# Mutations in an antibody Fv modelled against Omega-protein

The target was Omega-protein from Gammaproteobacteria.

Target sequence: MDPVQMPELICETVEDHYVLRDGASGMFLAASKFPRNRETRAPYIEELLPHKSEIDPKYNFLMEAPLEDDAGNKTLVRFSRKTKEQYVQTEIDKKATGWKAYHEGGKWVVTKPEKKKAVKKKSPVKKKAKKKVAKKAARKTSVP

Starting Fv, with heavy (HC) and light (LC) chains each numbered sequentially: VH: QVQLVQSGAEVKKPGSSVKVSCKASGYTFLVNLSHWVRQAPGQGLEWMGWITLFYGEIQYNEKFKGRVTITADKSTSTAYMELSSLRSEDTAVYYCARYHGERRYWGQGTTVTVSS VL: DIQMTQSPSSLSASVGDRVTITCKASQNIDFWLAWYQQKPGKAPKSLISSDGTLASGVPSRFSGSGSGTDFTLTISSLQPEDFATYFCQQNVKKKYTFGQGTKVEIK

The predicted pose of the binder on its target:
Amino acid sequence: MDPVQMPELICETVEDHYVLRDGASGMFLAASKFPRNRETRAPYIEELLPHKSEIDPKYNFLMEAPLEDDAGNKTLVRFSRKTKEQYVQTEIDKKATGWKAYHEGGKWVVTKPEKKKAVKKKSPVKKKAKKKVAKKAARKTSVP
Amino acid sequence: QVQLVQSGAEVKKPGSSVKVSCKASGYTFLVNLSHWVRQAPGQGLEWMGWITLFYGEIQYNEKFKGRVTITADKSTSTAYMELSSLRSEDTAVYYCARYHGERRYWGQGTTVTVSS
Amino acid sequence: DIQMTQSPSSLSASVGDRVTITCKASQNIDFWLAWYQQKPGKAPKSLISSDGTLASGVPSRFSGSGSGTDFTLTISSLQPEDFATYFCQQNVKKKYTFGQGTKVEIK
């Protein structure tokens, strides 16, 4: 796949933008000034949609994936080393939520975290965790 | 080419607020990093903050003690900067600047005069 | 925050002169420094991007060099349209800081 310029996607640490590339593990974003800026990340599905005509058709199935989980977290592209297939999941603070979707038989099939008789815990710890998530979410919550 | 057009000059009294707009035109210029920079008479350039138009992420220069608010309207490609509790030292030309594809575009500037 | 100090504050030069302007960062900014030109009554104009490349339409007589904390803008042969004020700007952590400017005047 030819690299896809995404000048609307600004890097985190310096004033640079991302370029969509693909490799053995599927699509990823790399800084346009690589290797001087070594920032990389997984693309969100919503970031691919404006560039559909520039993306290799073999990735079209990803642009049909759910854009959000039930809580409104945005879906991003990941790669399964087990199946050698790309899938989507949601993350908070770079930590998987457990929500995933896989493309099976021409359809996207959602799986959710399975918690055995989940027990709500640790209000004080939850508050600290919420504070960290809220700070990251504020940086990630943009007008779509 | 891409053009950034800012709102017109303003004369304000101390203690009031000003809101400056910056609208981008151009057929493909939809989403980017938008800066606000000011220049007092005879002085250098001072960065005030930025907003990303795609995600609405914001960073401010702390010098302004929360007096600055930067917003954007993605649907009109317009960024706004509001500076409150104006003082005479806020008299300056206010510029918007946008980063896109390794280029930086500048608006024409908006003169804000704060006088009693 | 990162402070940017330019030298000199002003200089006088003749058409054809080689002009050198320096910019010093208070801490290591690697190579993340840009240069701008500003003429009176006008908005600044990009000269050199933070990776050291010339902005579109900028003549090859302009060049930037340096890394770490010490940076230089060079105009190899000054032209009449180059009399202006020049600014450096760093963008590490996207917390931008400008140098105070260097005014280049006709001698």

All structures and outcomes below were predicted by a model and have not been verified by experiment.

## HC Lys55, Gln57 and Arg99

With HC lysine in place of Tyr55, glutamine in place of Glu57 (both CDR-H2) and arginine in place of Tyr99 (CDR-H3), binding was predicted to weaken. HC Arg99 and Lys55 formed salt bridges with target Glu15 and Glu12, respectively. However, HC Lys55 lay near the like-charged target Arg41, and two hydrogen bonds disappeared, from HC Tyr55 to target Glu47 and from HC His35 to target Glu15. These costs may have outweighed the new charge pairs.

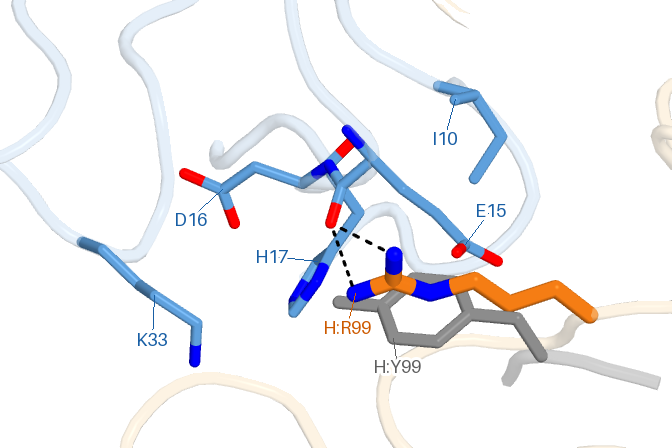
Arginine (orange) in place of HC Tyr99 (gray), with target Ile10, Glu15 and Asp16 in blue. Only one of the repeated predictions is pictured each time, with dashes for its possible hydrogen bonds; the discussion ignores those that don't recur across predictions.

## HC Lys31 and Lys33, LC Asn92

The calculation strongly disfavored lysine in place of both HC Val31 and Leu33 (CDR-H1), with asparagine in place of LC Val92 (CDR-L3). No reliable binding orientation emerged. HC Leu33 had rested against target Ile10 and Glu15, and a charge beside the nonpolar isoleucine may have been costly.

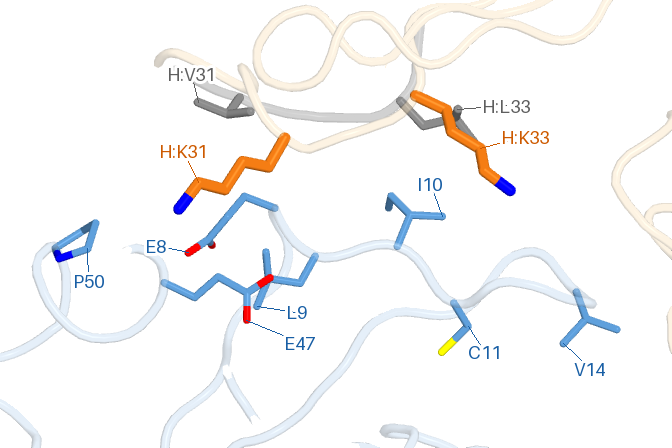
Lysines in place of HC Val31 and Leu33, overlaid on the parent's pose near target Leu9 and Ile10.

## HC Gln99, LC Asn93

Glutamine in place of HC Tyr99 and asparagine in place of LC Lys93 (CDR-L3) left predicted binding about unchanged. In a shifted pose, HC Gln99 gave up target Asp16 but hydrogen-bonded to Glu15, perhaps offsetting the loss of the HC His35 bond. LC Asn93 retained a hydrogen bond to target Thr13, which involved only backbone atoms.

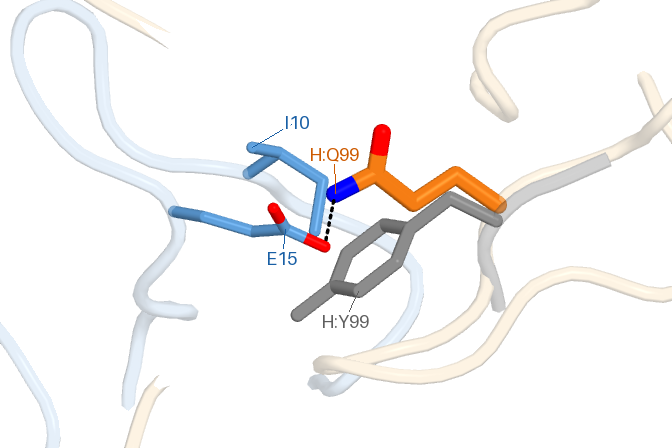
Glutamine in place of HC Tyr99 beside target Ile10 and Glu15, with the parent overlaid on the new pose.

## HC Asn35, LC Lys96

A mutant with asparagine in place of HC His35 (CDR-H1) and lysine in place of LC Tyr96 (CDR-L3) was predicted to bind much more weakly. Both original residues hydrogen-bonded to target Glu15. As the Fv shifted, neither replacement did, suggesting that placement mattered more here than an added positive charge.

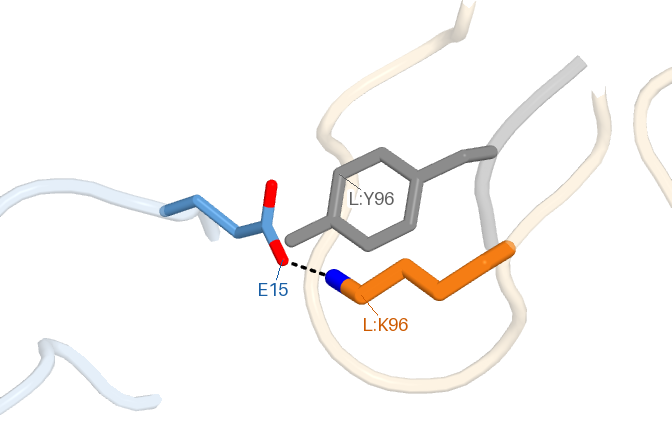
Lysine in place of LC Tyr96, with target Glu15.

## HC Glu55 and Lys56, LC Tyr51

Glutamate in place of HC Tyr55, lysine in place of HC Gly56 (CDR-H2) and tyrosine in place of LC Asp51 (CDR-L2) were heavily disfavored by the calculation. Packing and a hydrogen bond with target Glu47 gave way to probable repulsion from HC Glu55. HC Lys56 found no stable partner, while LC Tyr51 merely preserved contact with target Lys33.

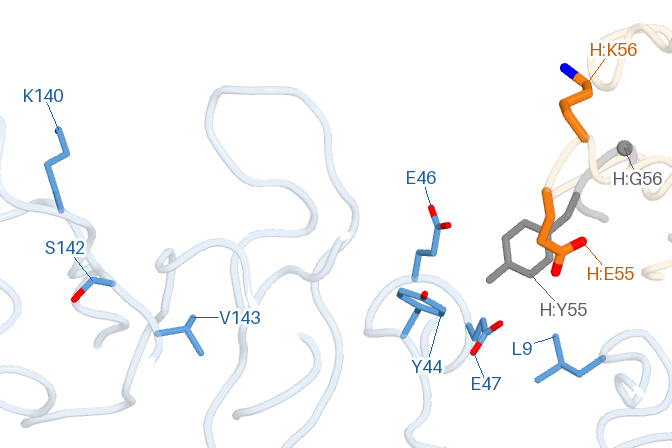
Glutamate and lysine in place of HC Tyr55 and Gly56, with target Glu46 and Glu47.

## HC Asp55 and Ile99, LC Ile93

Predicted binding fell sharply with aspartate in place of HC Tyr55 and isoleucine in place of both HC Tyr99 and LC Lys93. The Fv moved, and these positions lost their respective holds on target Glu47, Asp16 and the Thr13 backbone. Nothing gained elsewhere appeared to compensate.

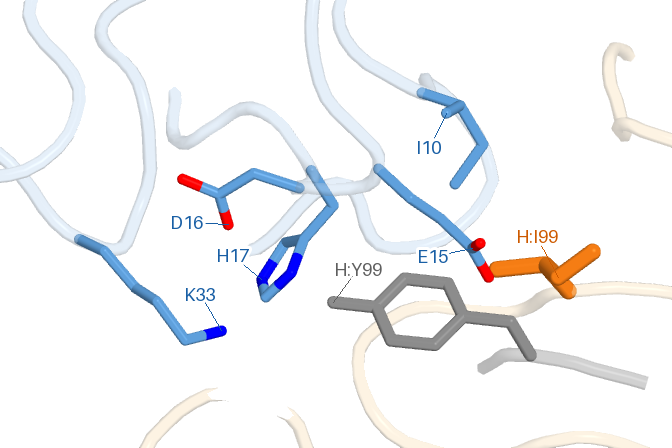
Isoleucine in place of HC Tyr99, with target Ile10, Glu15 and Asp16.

## HC Ser31 and Pro101, LC Asn93

The calculation favored serine in place of HC Val31, proline in place of HC Gly101 (CDR-H3) and asparagine in place of LC Lys93, and this mutant became the parent. HC Ser31 reached target Pro7. HC Pro101 lay against target Pro7 and His17, which glycine had only grazed, and HC Tyr99 gained a hydrogen bond to that histidine. Proline may have added nonpolar surface and stiffened the loop, although its contribution was not isolated.

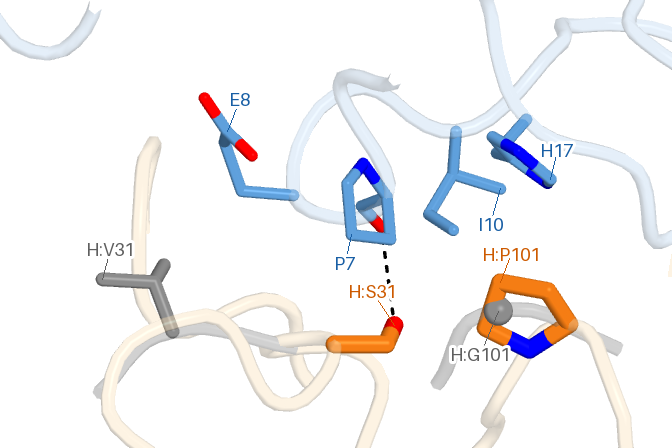
Proline in place of HC Gly101 and serine in place of HC Val31, with target Pro7 and His17.

## HC Asn53, Tyr54 and Ala55

In CDR-H2, asparagine in place of HC Leu53, tyrosine in place of Phe54 and alanine in place of Tyr55 were predicted to weaken binding. HC Tyr54 kept target Glu8 and Leu9, reached Pro50 and hydrogen-bonded to the Glu46 backbone. However, both HC positions 54 and 55 released target Glu47, a possible source of the penalty.

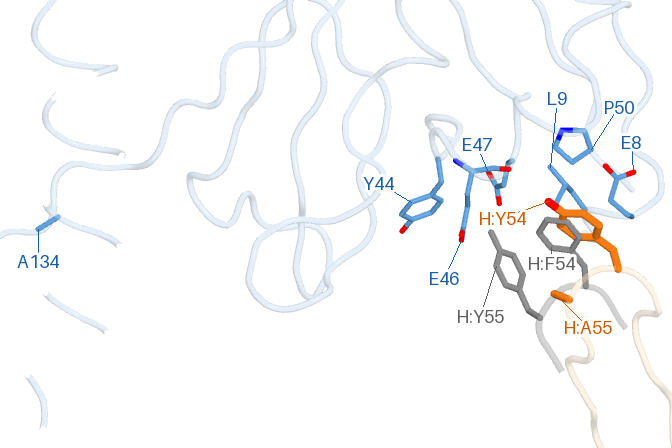
Tyrosine and alanine in place of HC Phe54 and Tyr55, with target Glu46, Glu47 and Pro50.

## HC His33, Trp54 and Ala104

Histidine in place of HC Leu33, tryptophan in place of HC Phe54 and alanine in place of HC Arg104 (CDR-H3) were disfavored by the calculation. HC Trp54 exchanged target Glu47 for Pro50. HC His33 added a hydrogen bond to target Glu15, but this probably could not replace the salt bridge that HC Arg104 had made there.

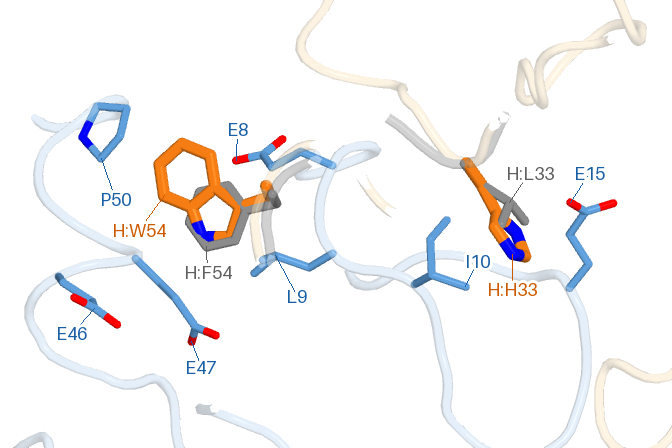
Tryptophan and histidine in place of HC Phe54 and Leu33, with target Glu15, Glu47 and Pro50.

## HC Asp52 and Ser55, LC Ile92

With aspartate in place of HC Thr52 (CDR-H2), serine in place of HC Tyr55 and isoleucine in place of LC Val92, the Fv was predicted to bind more tightly and became the parent. Local contacts did not explain this, since no new side chain engaged firmly and the HC Tyr55 bond was lost. The benefit may have come from a changed pose, which brought HC Phe29 onto target Glu8 and Pro50, and HC Ser31 onto Ile10.

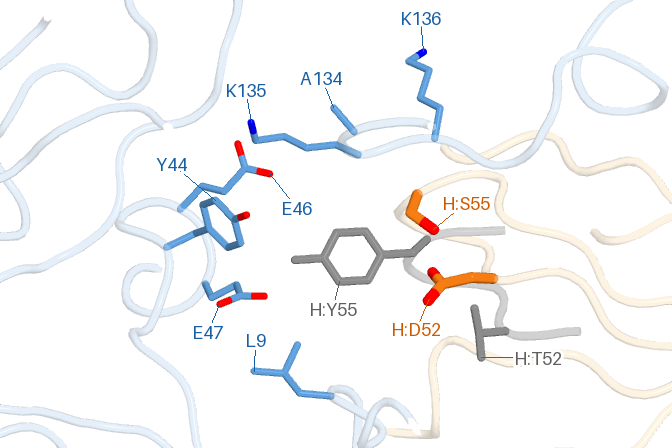
Serine and aspartate in place of HC Tyr55 and Thr52, with target Tyr44, Glu46 and Glu47.

## HC Lys32 and Tyr54, LC Asp31

Weaker binding was predicted for lysine in place of HC Asn32 (CDR-H1), tyrosine in place of HC Phe54 and aspartate in place of LC Phe31 (CDR-L1). LC Asp31 formed a salt bridge with target Arg36, and HC Tyr54 settled on Glu8 and Leu9. The likely cost lay in CDR-H1, where the HC Asn32 hydrogen bonds to the target Glu8 backbone vanished and HC Phe29 left Pro7, Glu8 and Pro50.

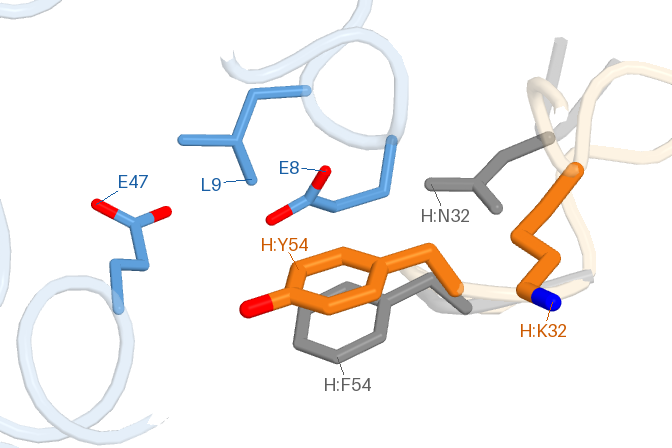
Tyrosine and lysine in place of HC Phe54 and Asn32 near target Glu8 and Leu9, with the parent overlaid on the new pose.

## HC Trp56, LC Gly31

Tryptophan in place of HC Gly56 and glycine in place of LC Phe31 were favored by the calculation and carried forward as the parent. The broad indole ring reached target Lys140, where glycine had made no lasting contact. LC position 31 traded packing on target Lys33 and Arg36 for a hydrogen bond from its backbone to Arg36. HC Phe54 also gained target Tyr44, Glu47 and Lys74. Together, these gains apparently outweighed lost hydrogen bonds to target Glu15 and His17.

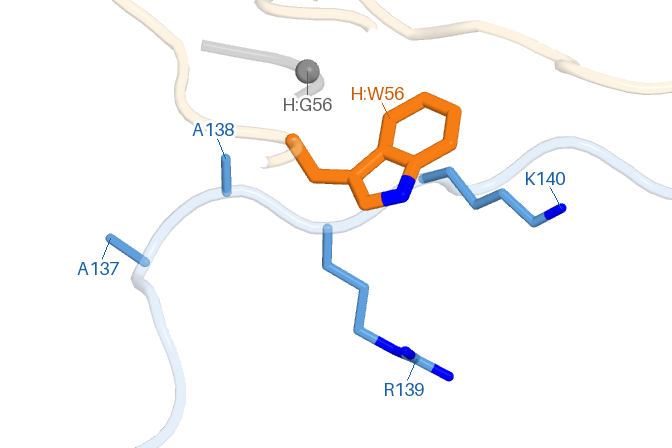
Tryptophan in place of HC Gly56, with target Ala138, Arg139 and Lys140.

## HC Asn29 and Val31, LC Glu32

Asparagine in place of HC Phe29 (CDR-H1), valine in place of HC Ser31 and glutamate in place of LC Trp32 (CDR-L1) greatly weakened predicted binding. Both HC positions disengaged as the Fv shifted. LC Glu32 paired with target Lys33 and still touched Val14, but lost the tryptophan's contacts with Glu15, Asp16, Arg36 and Asn37. A salt bridge seemed a poor exchange for the aromatic surfaces.

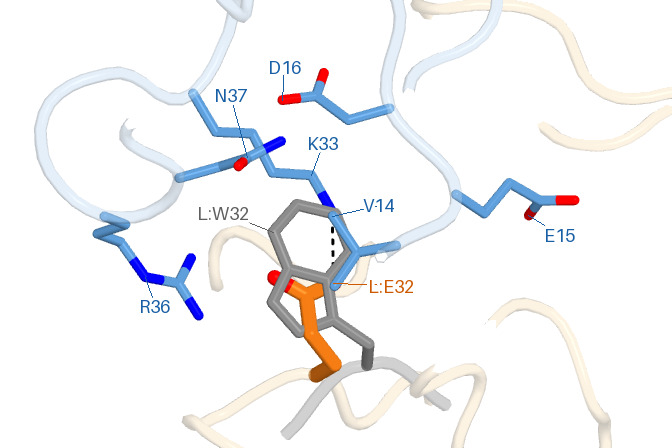
Glutamate in place of LC Trp32, with target Val14, Lys33 and Arg36.

## HC Leu54, LC Phe32

The calculation strongly disfavored leucine in place of HC Phe54 together with phenylalanine in place of LC Trp32. HC Leu54 abandoned the patch around target Tyr44 and only brushed Leu9. The smaller ring of LC Phe32 no longer covered target Glu15, Asp16 or Asn37. Hydrophobic character alone appeared insufficient at one or both sites.

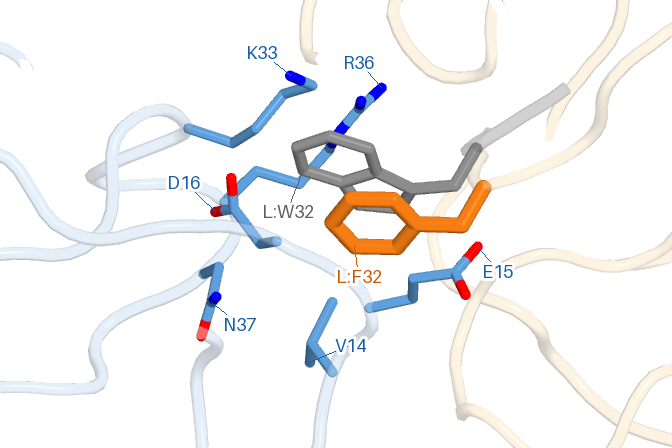
Phenylalanine in place of LC Trp32, with target Val14, Asp16, Lys33 and Asn37.

## HC Asp32 and Gln99

Aspartate in place of HC Asn32 and glutamine in place of HC Tyr99 gave a mutant predicted to bind far more weakly. HC Asp32 lost target Glu8, plausibly because its side chain was negative and could not donate a hydrogen bond. HC Gln99, tolerated in the earlier pose, now missed target Ile10 and scarcely reached Glu15.

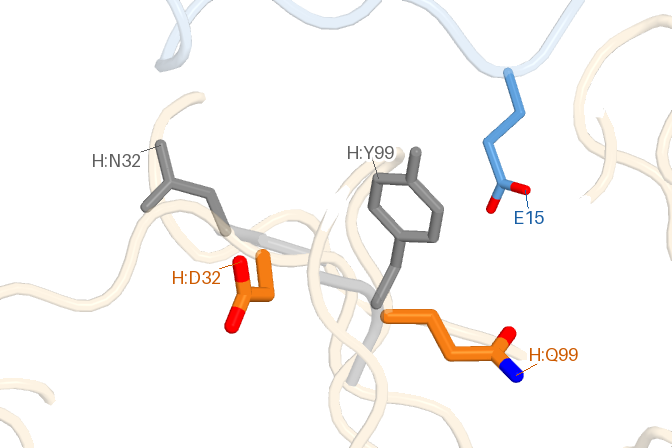
Glutamine and aspartate in place of HC Tyr99 and Asn32, with target Glu15 and the parent overlaid on the new pose.

## HC Thr30 and Met99, LC Phe94

Threonine in place of HC Leu30 (CDR-H1), methionine in place of HC Tyr99 and phenylalanine in place of LC Lys94 (CDR-L3) were strongly disfavored by the calculation. LC Phe94 spread along target Ile10 to Glu15 but forfeited the salt bridge to Glu12. In the altered pose, HC Met99 lost target Ile10 and HC Phe29 lost Pro7, Glu8 and Pro50, so wider local packing may have come at the expense of the overall fit.

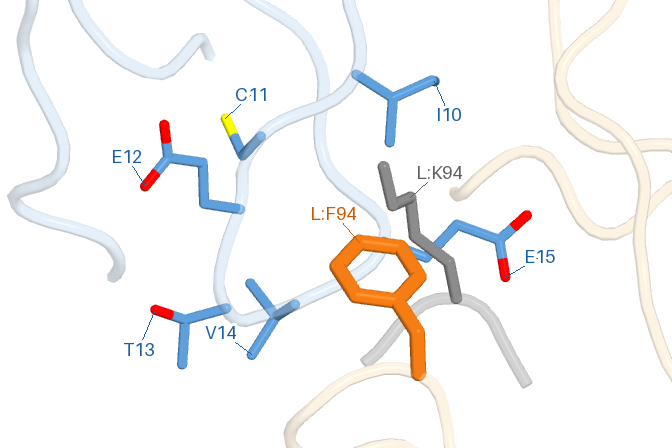
Phenylalanine in place of LC Lys94, with target Ile10 through Glu15.

## HC Leu29 and Tyr54, LC Asn51

Much weaker binding was predicted with leucine in place of HC Phe29, tyrosine in place of HC Phe54 and asparagine in place of LC Asp51. HC Leu29 only skimmed the surface that phenylalanine had covered, HC Tyr54 lost target Tyr44 and Lys74, and neutral LC Asn51 could not keep the salt bridge to target Lys33. Any of these losses could have contributed.

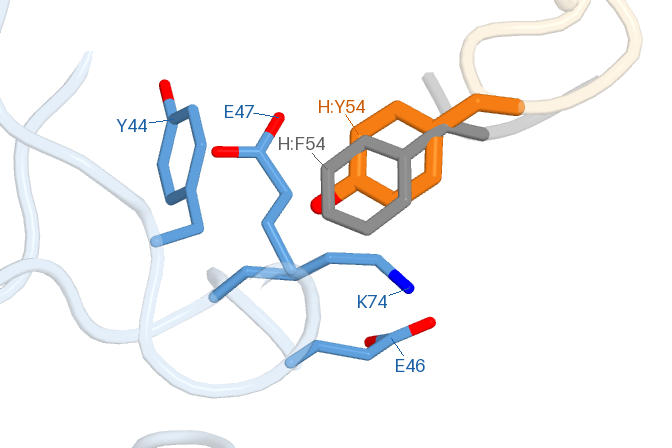
Tyrosine in place of HC Phe54, with target Tyr44, Glu46, Glu47 and Lys74.

## The final design and the target's preferences

The best design was the mutant that introduced HC Trp56 and LC Gly31. It also retained HC Ser31, Asp52, Ser55 and Pro101, and LC Ile92 and Asn93. Its interface was modelled with confidence, and it was predicted to bind far more tightly than the starting Fv.

Final Fv: VH: QVQLVQSGAEVKKPGSSVKVSCKASGYTFLSNLSHWVRQAPGQGLEWMGWIDLFSWEIQYNEKFKGRVTITADKSTSTAYMELSSLRSEDTAVYYCARYHPERRYWGQGTTVTVSS VL: DIQMTQSPSSLSASVGDRVTITCKASQNIDGWLAWYQQKPGKAPKSLISSDGTLASGVPSRFSGSGSGTDFTLTISSLQPEDFATYFCQQNINKKYTFGQGTKVEIK

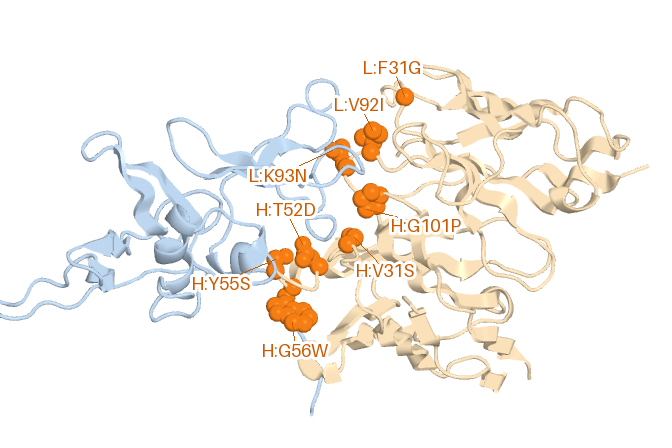
The final complex, with the target pale blue, the Fv pale orange and mutated side chains as orange spheres.

Because mutations were always combined, preferences at single positions remained inferences. The predictions favored broad aromatic contacts: HC Phe29 on target Pro7, Glu8, Pro50 and His51; HC Phe54 around Tyr44 and Glu47; HC Trp56 on Lys140; HC Tyr99 on Ile10 and Glu15; and LC Trp32 across Val14 to Asp16, Lys33, Arg36 and Asn37. Compact HC Ser31, HC Pro101 and LC Gly31 complemented them.

Well-placed polar partners were also favored. Target Glu15 was held by HC Arg104 and by LC Ser50, Asn91 and Tyr96. LC Lys94 paired with target Glu12, LC Asp51 with Lys33, and neutral HC Asn32 with the Glu8 backbone. The predictions argued against acids at HC position 55, either charge at HC position 32, smaller side chains at the aromatic anchors, and new salt bridges gained at the cost of existing packing or hydrogen bonds.